Q: The target is a FecR protein domain-containing protein from Spirochaetales, and the binder is a 65-residue minibinder. Both sequences are below. How does the starting design sit?

Target: MHIFKRFAVLSFVGTALSVFAFSAQNQVGVIQEIMGTVTVTRNGQVLSKIDLGDPIENYDLIKTGADGGMVIGLTSETGMRGTLIVKPKSVFTVKTQVVSGSPKTEADVLGGSIGVKVKKISGDPSLNVKTGSTVMGVRGTEFVVIISVNNGLLVTCNEGKVACTGDEGDELYAVPGQVVVRSAGERLKNIPVAVSSLEDFQNRWYTEEISAFKASAVKALDQYARAYFRYRDDFRQVSDELARDLNFLQWKKEFRDGVAPASSKDIQVMKQKAALVKKLMAVRQVLFFFERIYYRLDEIQSYVPATALKSKLYNGQTVQDFMRLVASEKSELERRAAEYRLALRLYAQRNDGKEPVSIGDNEDSFFDDTESFFKE
Starting binder: MLKPRYVEEAAPEPGSLTEDEMLDIADDVLHVLYYNDADVDKVTVDVAEGIITIDYEREPTEDDQ

Predicted complex (target, then binder):
């Protein structure tokens, strides 16, 4: 007698409806073109199959191989019409959330390059492209962002105007006829380049960056190794603390079982959210630095000269042994990052689509016991 | 060793806020408490009186008497 199978079917139907509603609210775009090697990681897992017309959701991580590419058509929920073009050898994530009634889309380029061709449709939407601490604000533009193997930045603009803001607050504009560049450790600068020459300039710039890396590869790899081991150990620690959190474990179980989250105003949900913020912020802080180092290491391995392989790094490992170590840790470290993105998605589902924010920057006087939380 | 504590937030006028507005405030208080390593036991929202009470525990600080 299989009474449980009948009850399971009824639960599954209810579960499917809830999952569909969440997915529709999280969609940022639709795959319009796909070629070569492309992976999408969603909800802690690499998707087994991706095709034209499939959705791209908040917190998806998209990775393209040397032969890979994807064109993402933005959904109307972004308030924009247009496409994001994920170019070969790229790592990219995108999300949209509503802030003060307006869509805010963030596109995070962790490595490689993307093209952007967008126009706003309605309201006051925003699109920011981020490459670490450099932010590109766009409204109705066609442009390309490229990160080099040396952490150099190139922004070229075919149409419109791209505001580029560096980590020191320096601001320059990429426009037709003027590109924005930055070498690692330097400020943003403009270079005049005719629109008809942009593709040739992009190719020459990227090739020169590879040549510069090759000329000092051992020194560069020694710096990467120092940063890799420091941030990797920190990342492992903070991701373990998140992974063991009982609230996060419960949320993952609810997600696996297809249980819709309770209201964001449910007292238990509010307690769970509040208890997770510090752990989520700790992972965010470390992963911001580590992930950039990690994906740059993944790209530069193909450019390491054979003459450098036996050279020793600061810790006594050879370059070759270090590269093998990084490759051997890939599956674990990427799984940890995917789990963090799942935690962000589950938090946002319980927080009206919003990510956690830092309190320490804005609320450091609360425990002086004088401040009221009531606002007029 | 965790020390039992509480926080009480009162609206300027009793009955001036809806339940949703009161819950938004409670959410803000919970957010700050947990960010500062508090472990919350109980949340009480009295909409009619406009009072939120949160019982919590945390590690003593130098300011604890």
């Amino acid at each position: 007698m299989h009474i449980f199978k009948r009850f399971a079917v009824l639960s599954f139907v209810g579960t499917a409806l809830s999952v569909f509603a969440f997915s529709a609210q999280n969609q940022v775009g639709v795959i319009q073109e796909i070629m070569g090697t492309v992976t999408v990681t969603r909800n802690g897992q690499v998707l087994s199959k991706i095709d034209l017309g499939d959705p791209i959701e908040n917190y998806d991580l998209i990775k393209t191989g040397a032969d890979g590419g994807m064109v993402i058509g933005l959904t109307s929920e972004t308030g924009m019409r247009g496409t994001l073009i994920v170019k070969p050898k790229s790592v990219f994530t995108v999300k949209t959330q509503v802030v003060s009634g307006s869509p805010k889309t963030e596109a995070d380029v962790l490595g490689g390059s993307i093209g952007v061709k967008v126009k706003k449709i309605s309201g006051d939407p925003s699109l920011n492209v981020k490459t670490g601490s450099t932010v590109m604000g766009v409204r109705g533009t066609e442009f390309v962002v490229i990160i080099s193997v040396n952490n150099g930045l190139l922004v070229t603009c075919n149409e419109g105007k791209v505001a580029c803001t560096g980590d020191e607050g320096d601001e320059l504009y990429a426009v037709p006829g003027q590109v924005v560049v930055r070498s690692a450790g330097e400020r943003l600068k403009n270079i005049p380049v005719a629109v008809s020459s942009l593709e040739d300039f992009q190719n020459r710039w990227y090739t020169e960056e590879i040549s510069a890396f090759k000329a000092s590869a051992v020194k560069a790899l020694d710096q990467y190794a120092r940063a890799y081991f420091r941030y990797r150990d920190d990342f492992r620690q903070v991701s373990d603390e998140l992974a063991r959190d009982l609230n996060f474990l419960q949320w993952k179980k609810e997600f696996r079982d297809g249980v819709a989250p309770a209201s964001s105003k449910d007292i238990q949900v509010m307690k769970q959210k509040a208890a997770l913020v510090k752990k989520l912020m700790a992972v965010r802080q470390v992963l911001f630095f580590f992930e950039r180092i990690y994906y740059r290491l993944d790209e530069i391995q193909s450019y390491v000269p054979a003459t450098a392989l036996k050279s020793k790094l600061y810790n006594g490992q050879t370059v070759q042994d270090f590269m093998r170590l990084v490759a051997s840790e890939k599956s674990e470290l990427e799984r940890r990052a995917a789990e963090y993105r799942l935690a962000l998605r589950l938090y946002a589902q319980r927080n009206d689509g919003k990510e956690p924010v830092s309190i320490g920057d804005n609320e450091d006087s609360f425990f002086d016991d004088t401040e009221s939380f009531f606002k007029e | 060793m965790l020390k039992p504590r509480y926080v009480e937030e009162a609206a300027p006028e009793p009955g001036s806020l809806t339940e949703d507005e009161m819950l938004d405030i409670a959410d803000d208080v919970l957010h700050v408490l947990y960010y500062n390593d508090a472990d919350v036991d109980k949340v009480t929202v009295d909409v009619a009186e406009g009072i939120i009470t949160i019982d919590y525990e945390r590690e003593p600080t130098e300011d604890d008497q």

A: Everything discussed here, from the structures to the round outcomes, is computed, and nothing has been measured at the bench. In the model, the binder's first helix does most of the work. Its D24, D27 and D37 (the last in the loop just after the helix) form salt bridges with the target's K265, K273 and K278. Between them, L30 lies against target M270 and K271, and Y34 against A274 and A275. Y35 touches K278 and I359, and its backbone hydrogen-bonds to K278. A second patch is aromatic: binder E9, A11, L17, I25, V29 and V32 meet target F373, F374 or both. This design is the first template.

Q: The first round makes one swap in the helix, V32→I. What happens?

A: It is expected to make almost no difference, so V32 stays in the template. V32 touches target I359, F366, F367 and F373, whereas I32 keeps only I359. Binder E9 and V29 also lose F373, and Y35 loses its packing on K278. So many lost contacts would suggest a weaker design, and the contacts don't explain why the prediction holds level.

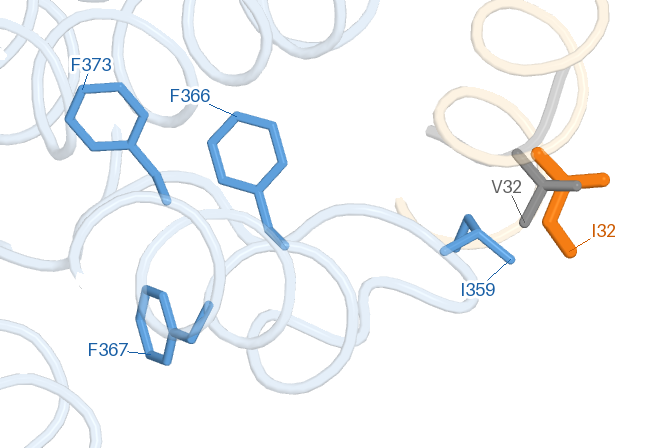
V32→I near target I359, F366, F367 and F373, with the old side chain in gray, the new one in orange and the target's residues in blue. Only one of the repeated predictions is pictured each time, with dashes for its possible hydrogen bonds; the text goes by what most predictions agree on, which may be fewer bonds.

Q: Next come two swaps together, L23→T in the helix and D37→E in the loop after it. How do they fare?

A: The pair is expected to hurt, and the template is unchanged. L23 rests on target K265, and D37 makes the salt bridge with K278. The model doesn't settle on a pose for the variant, so its new contacts can't be read. E37 keeps the negative charge on a longer side chain, while T23 is smaller and more polar than leucine. Losing that greasy surface may contribute, but the round can't say which swap does the damage.

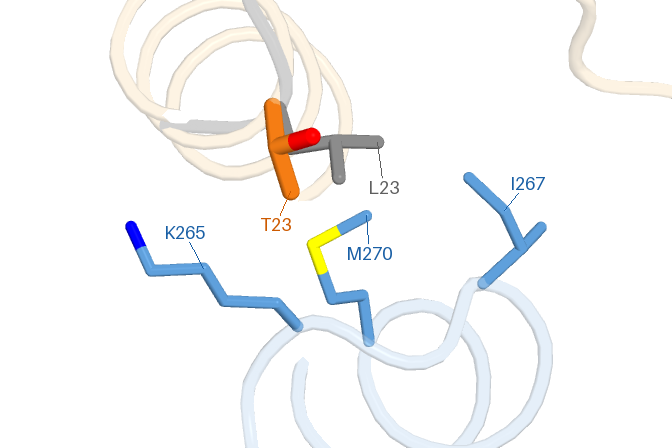
L23→T, laid onto the earlier pose, near target K265, I267 and M270.

Q: The following round pairs A10→L, in the loop before the helix, with I25→V inside it. What is the outcome?

A: This pair is also expected to hurt, so A10 and I25 remain. A10 only grazes target F374, while I25 packs against it. The variant again has no trustworthy pose. Valine is smaller than isoleucine and may cover F374 less well, though the larger leucine at position 10 could equally be the problem.

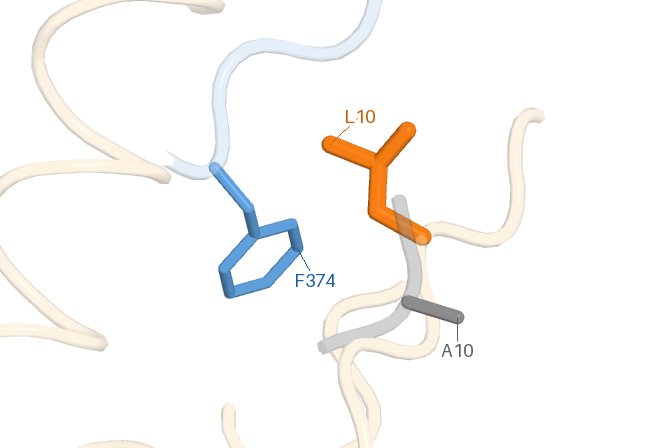
A10→L, laid onto the earlier pose, near target F374.

Q: Now M22→N and N36→I, near opposite ends of the helix. Does the template change?

A: No, the two together are expected to hurt. M22 lightly touches target F374, and N36 sits against F367. With no reliable pose for the variant, the new contacts are unknown. Asparagine is a more polar neighbor for F374 than methionine, which may count against it. I36 is greasier than the residue it replaces, yet any benefit it brings doesn't rescue the pair.

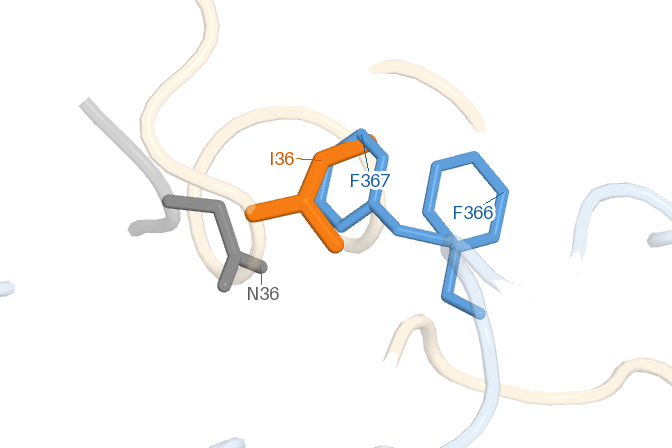
N36→I, laid onto the earlier pose, near target F366 and F367.

Q: E9→A and A10→E come next, side by side ahead of the helix. What do they do?

A: Little or nothing, by the prediction, and neither is carried forward. E9 packs on target F373 and F374 in the template, but A9 and E10 have no steady contact with the target. The binder shifts, and V29 loses F373, V32 loses F366 and N36 loses F367. The level outcome suggests that E9's contacts aren't essential, at least when the negative charge moves only one position along.

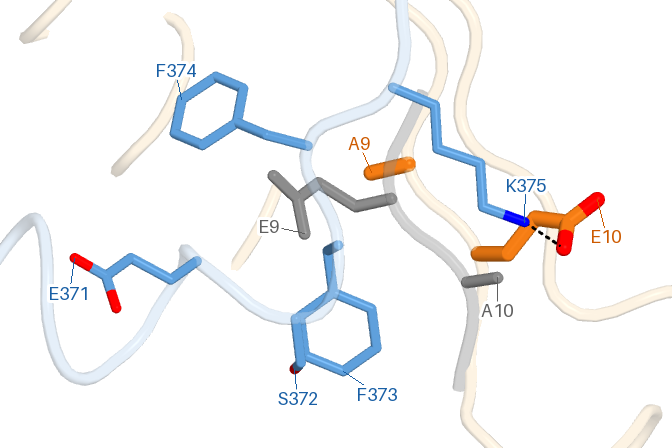
E9→A and A10→E near target E371, S372, F373, F374 and K375.

Q: A11→E puts a charge into the same loop. What changes?

A: The expected binding stays about where it was, and A11 is kept. A11 packs on target F374, and E11 doesn't hold that contact. The pose moves, with E9 and V29 losing F373 and V32 losing F366. A likely reading is that A11's small side chain contributes little, so losing its contact costs little.

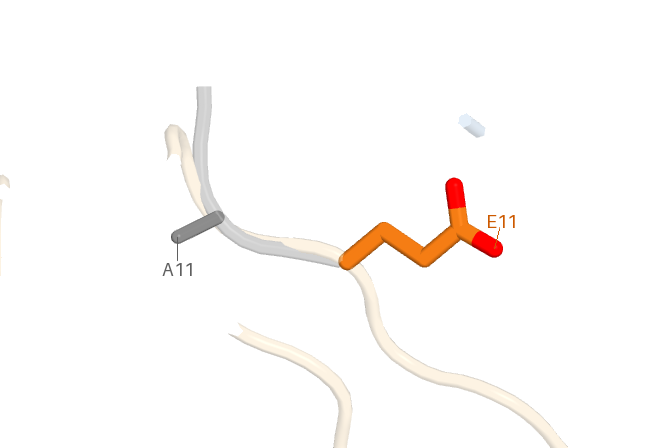
A11→E, with the old binder laid onto the new pose; no target residue is close enough to be drawn.

Q: And a greasy residue at the same position, A11→V?

A: That is another near tie, and the template again keeps A11. V11 has no steady contact with the target either. After a shift, L23 gains target M270, while Y35 loses K278 and N36 loses F367. Charged or greasy, the new side chain ends up off the target, which fits a position with little influence.

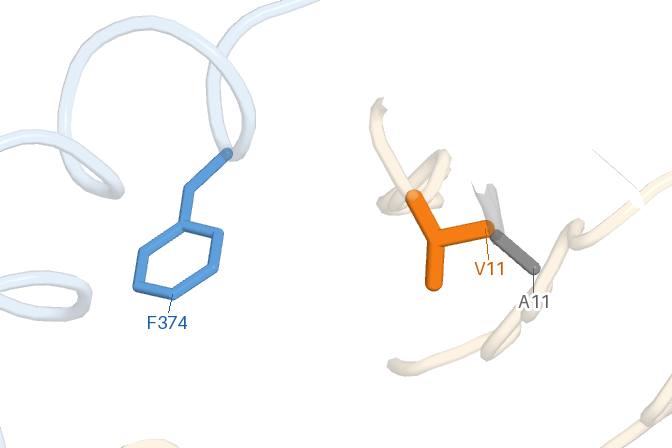
A11→V near target F374.

Q: The next round makes two neighboring helix swaps, D28→E and V29→M. How does it turn out?

A: The pair is expected to help, and both swaps enter the template. The reason isn't obvious: D28 only grazes target F373 and V29 packs on it, but neither E28 nor M29 holds a steady contact in the new pose. E9 also loses F373, and V32 loses F366 and F367. The one gain is at H31, whose side chain hydrogen-bonds to the backbone of target V357. These contacts don't account for the improvement, nor do they show which swap matters.

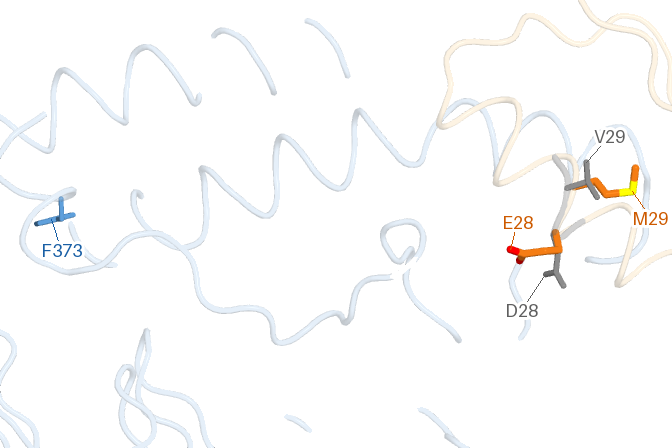
D28→E and V29→M near target F373.

Q: From that template, E8→L in the first strand is joined by D27→E in the helix. What is the prediction?

A: The two are expected to help, so L8 and E27 are carried forward. E8 has no steady contact, while L8 just reaches target F373, where a greasy side chain is a more natural neighbor than a charged one. E27 keeps what D27 had, the packing on M270 and the salt bridge with K273. The pose shifts so that I25 and E28 gain F366. H31 trades its contacts with V277 and V357 for A274. The gain can't be divided between the two swaps.

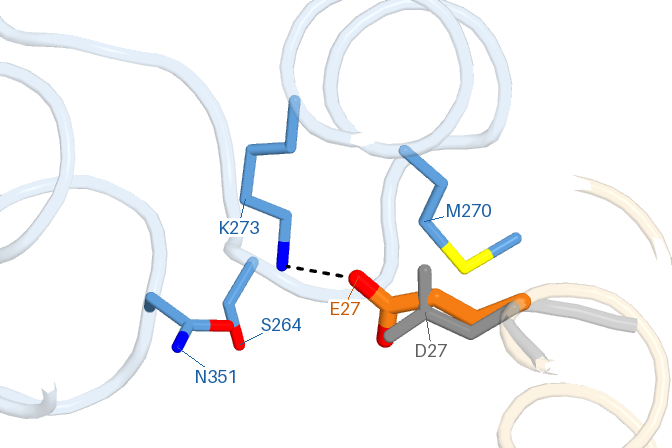
D27→E, with the old binder laid onto the new pose, near target S264, M270, K273 and N351.

Q: The same two positions change again, with L8→I and E27→P. What now?

A: The pair is expected to hurt badly, and the template keeps L8 and E27. No dependable pose emerges. P27 can't carry the charge that pairs with target K273, and proline usually disrupts the middle of a helix. That makes it the likelier culprit, although L8→I isn't tested alone.

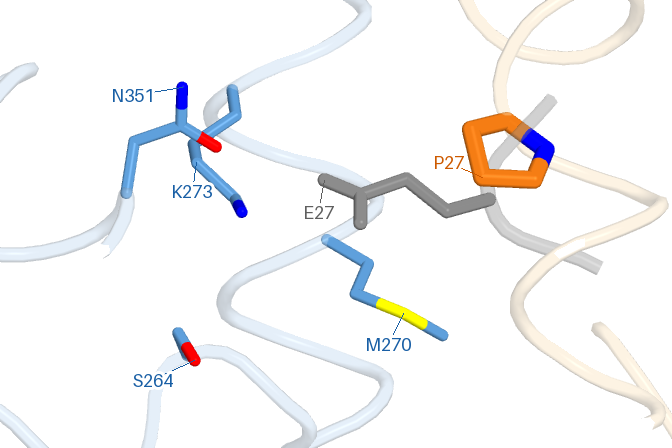
E27→P, laid onto the earlier pose, near target S264, M270, K273 and N351.

Q: Another helix pair follows, L30→F and Y35→N. Does it hold up?

A: No, a large loss is expected, so L30 and Y35 stay. L30 packs on target M270 and K271. Y35 packs on I359 and hydrogen-bonds to K278 through its backbone. The variant's pose is unreliable. Asparagine is much smaller than tyrosine and probably covers I359 poorly, but the bulkier F30 may also share the blame.

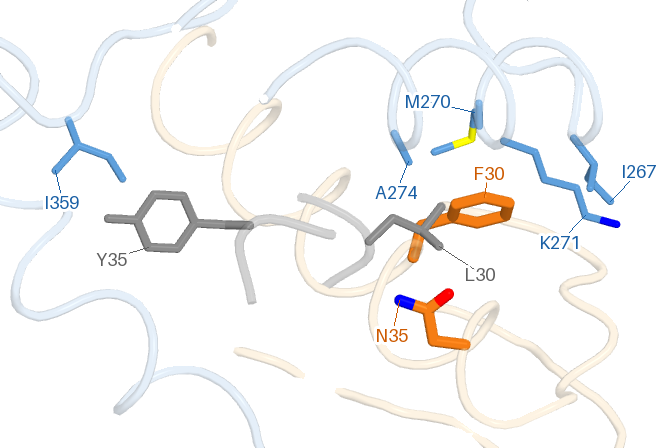
L30→F and Y35→N near target I267, M270, K271, A274 and I359.

Q: E27→T now tests position 27 by itself. What does it show?

A: This single swap is expected to hurt badly, and E27 stays in the template. E27 packs on target M270 and bridges to K273, whereas T27 has no confident placement. Threonine is uncharged, so the loss of the salt bridge is a reasonable explanation.

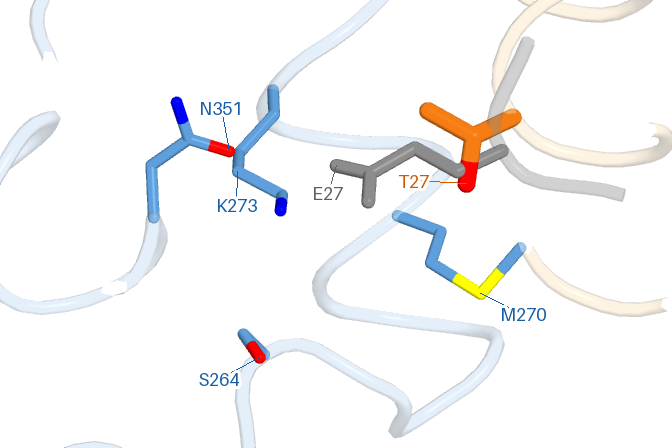
E27→T near target S264, M270, K273 and N351.

Q: Then Y6→F in the first strand, which removes only a hydroxyl group. What comes of it?

A: It is expected to help, and F6 joins the template. Y6 has no steady contact, while F6 packs on target F373. L8 now packs on F367, and the backbone of V40 hydrogen-bonds to K271. Without the polar hydroxyl, the ring may suit this aromatic patch better.

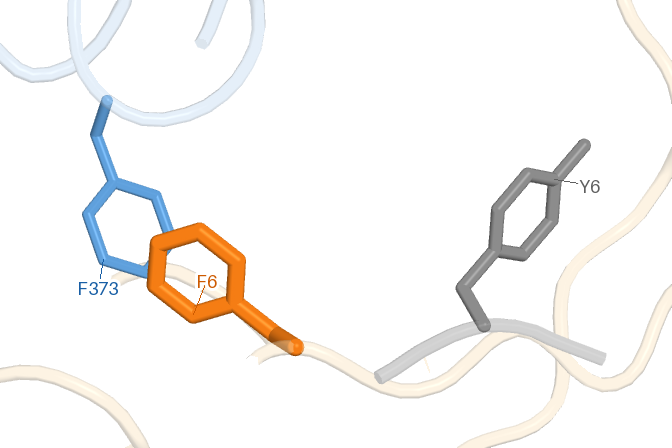
Y6→F, with the old binder laid onto the new pose, near target F373.

Q: Where does that leave the design?

A: The best design carries Y6→F, E8→L, D27→E, D28→E and V29→M, and its predicted binding is far better than the start's. Its modeled interface is confident. E28 now hydrogen-bonds to target S365 and to the backbone of F366 and F367, and M29 packs on F367 and F373.

Final binder: MLKPRFVLEAAPEPGSLTEDEMLDIAEEMLHVLYYNDADVDKVTVDVAEGIITIDYEREPTEDDQ

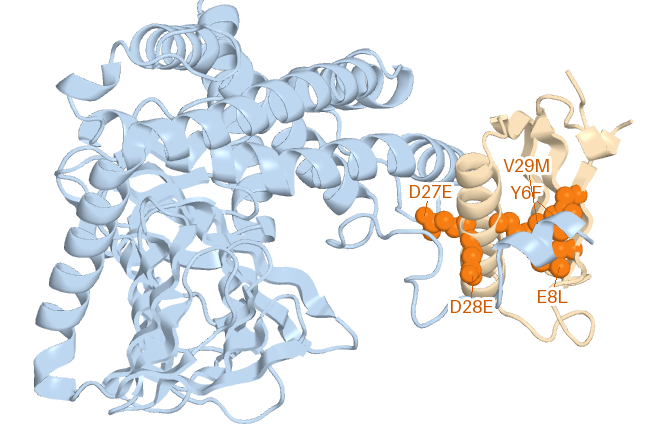
The whole final complex, with the target in pale blue, the binder in pale orange and the side chains that differ from the start as orange spheres.

Q: What does this target want from a binder?

A: The predictions favor a helix that answers the target's lysines with acids and its greasy surface with greasy side chains. Position 27 has the clearest evidence. An acid there faces K273, and threonine alone is expected to be very costly. D24 and D37 also pair with lysines, but D24 is never tested and D37 changes only alongside L23.

L30 and Y35 are best left alone, as are L23 and I25, though each was changed only as part of a pair. Against F366, F367 and F373, the predictions favor phenylalanine at position 6, the one helpful swap tested alone. Leucine at 8 and the E28 and M29 pair look promising, with their separate shares unknown. Position 11 tolerates change, as does V32→I, so neither is an obvious place to seek gains. The main things to avoid are losing the acid at 27 and putting proline within the helix.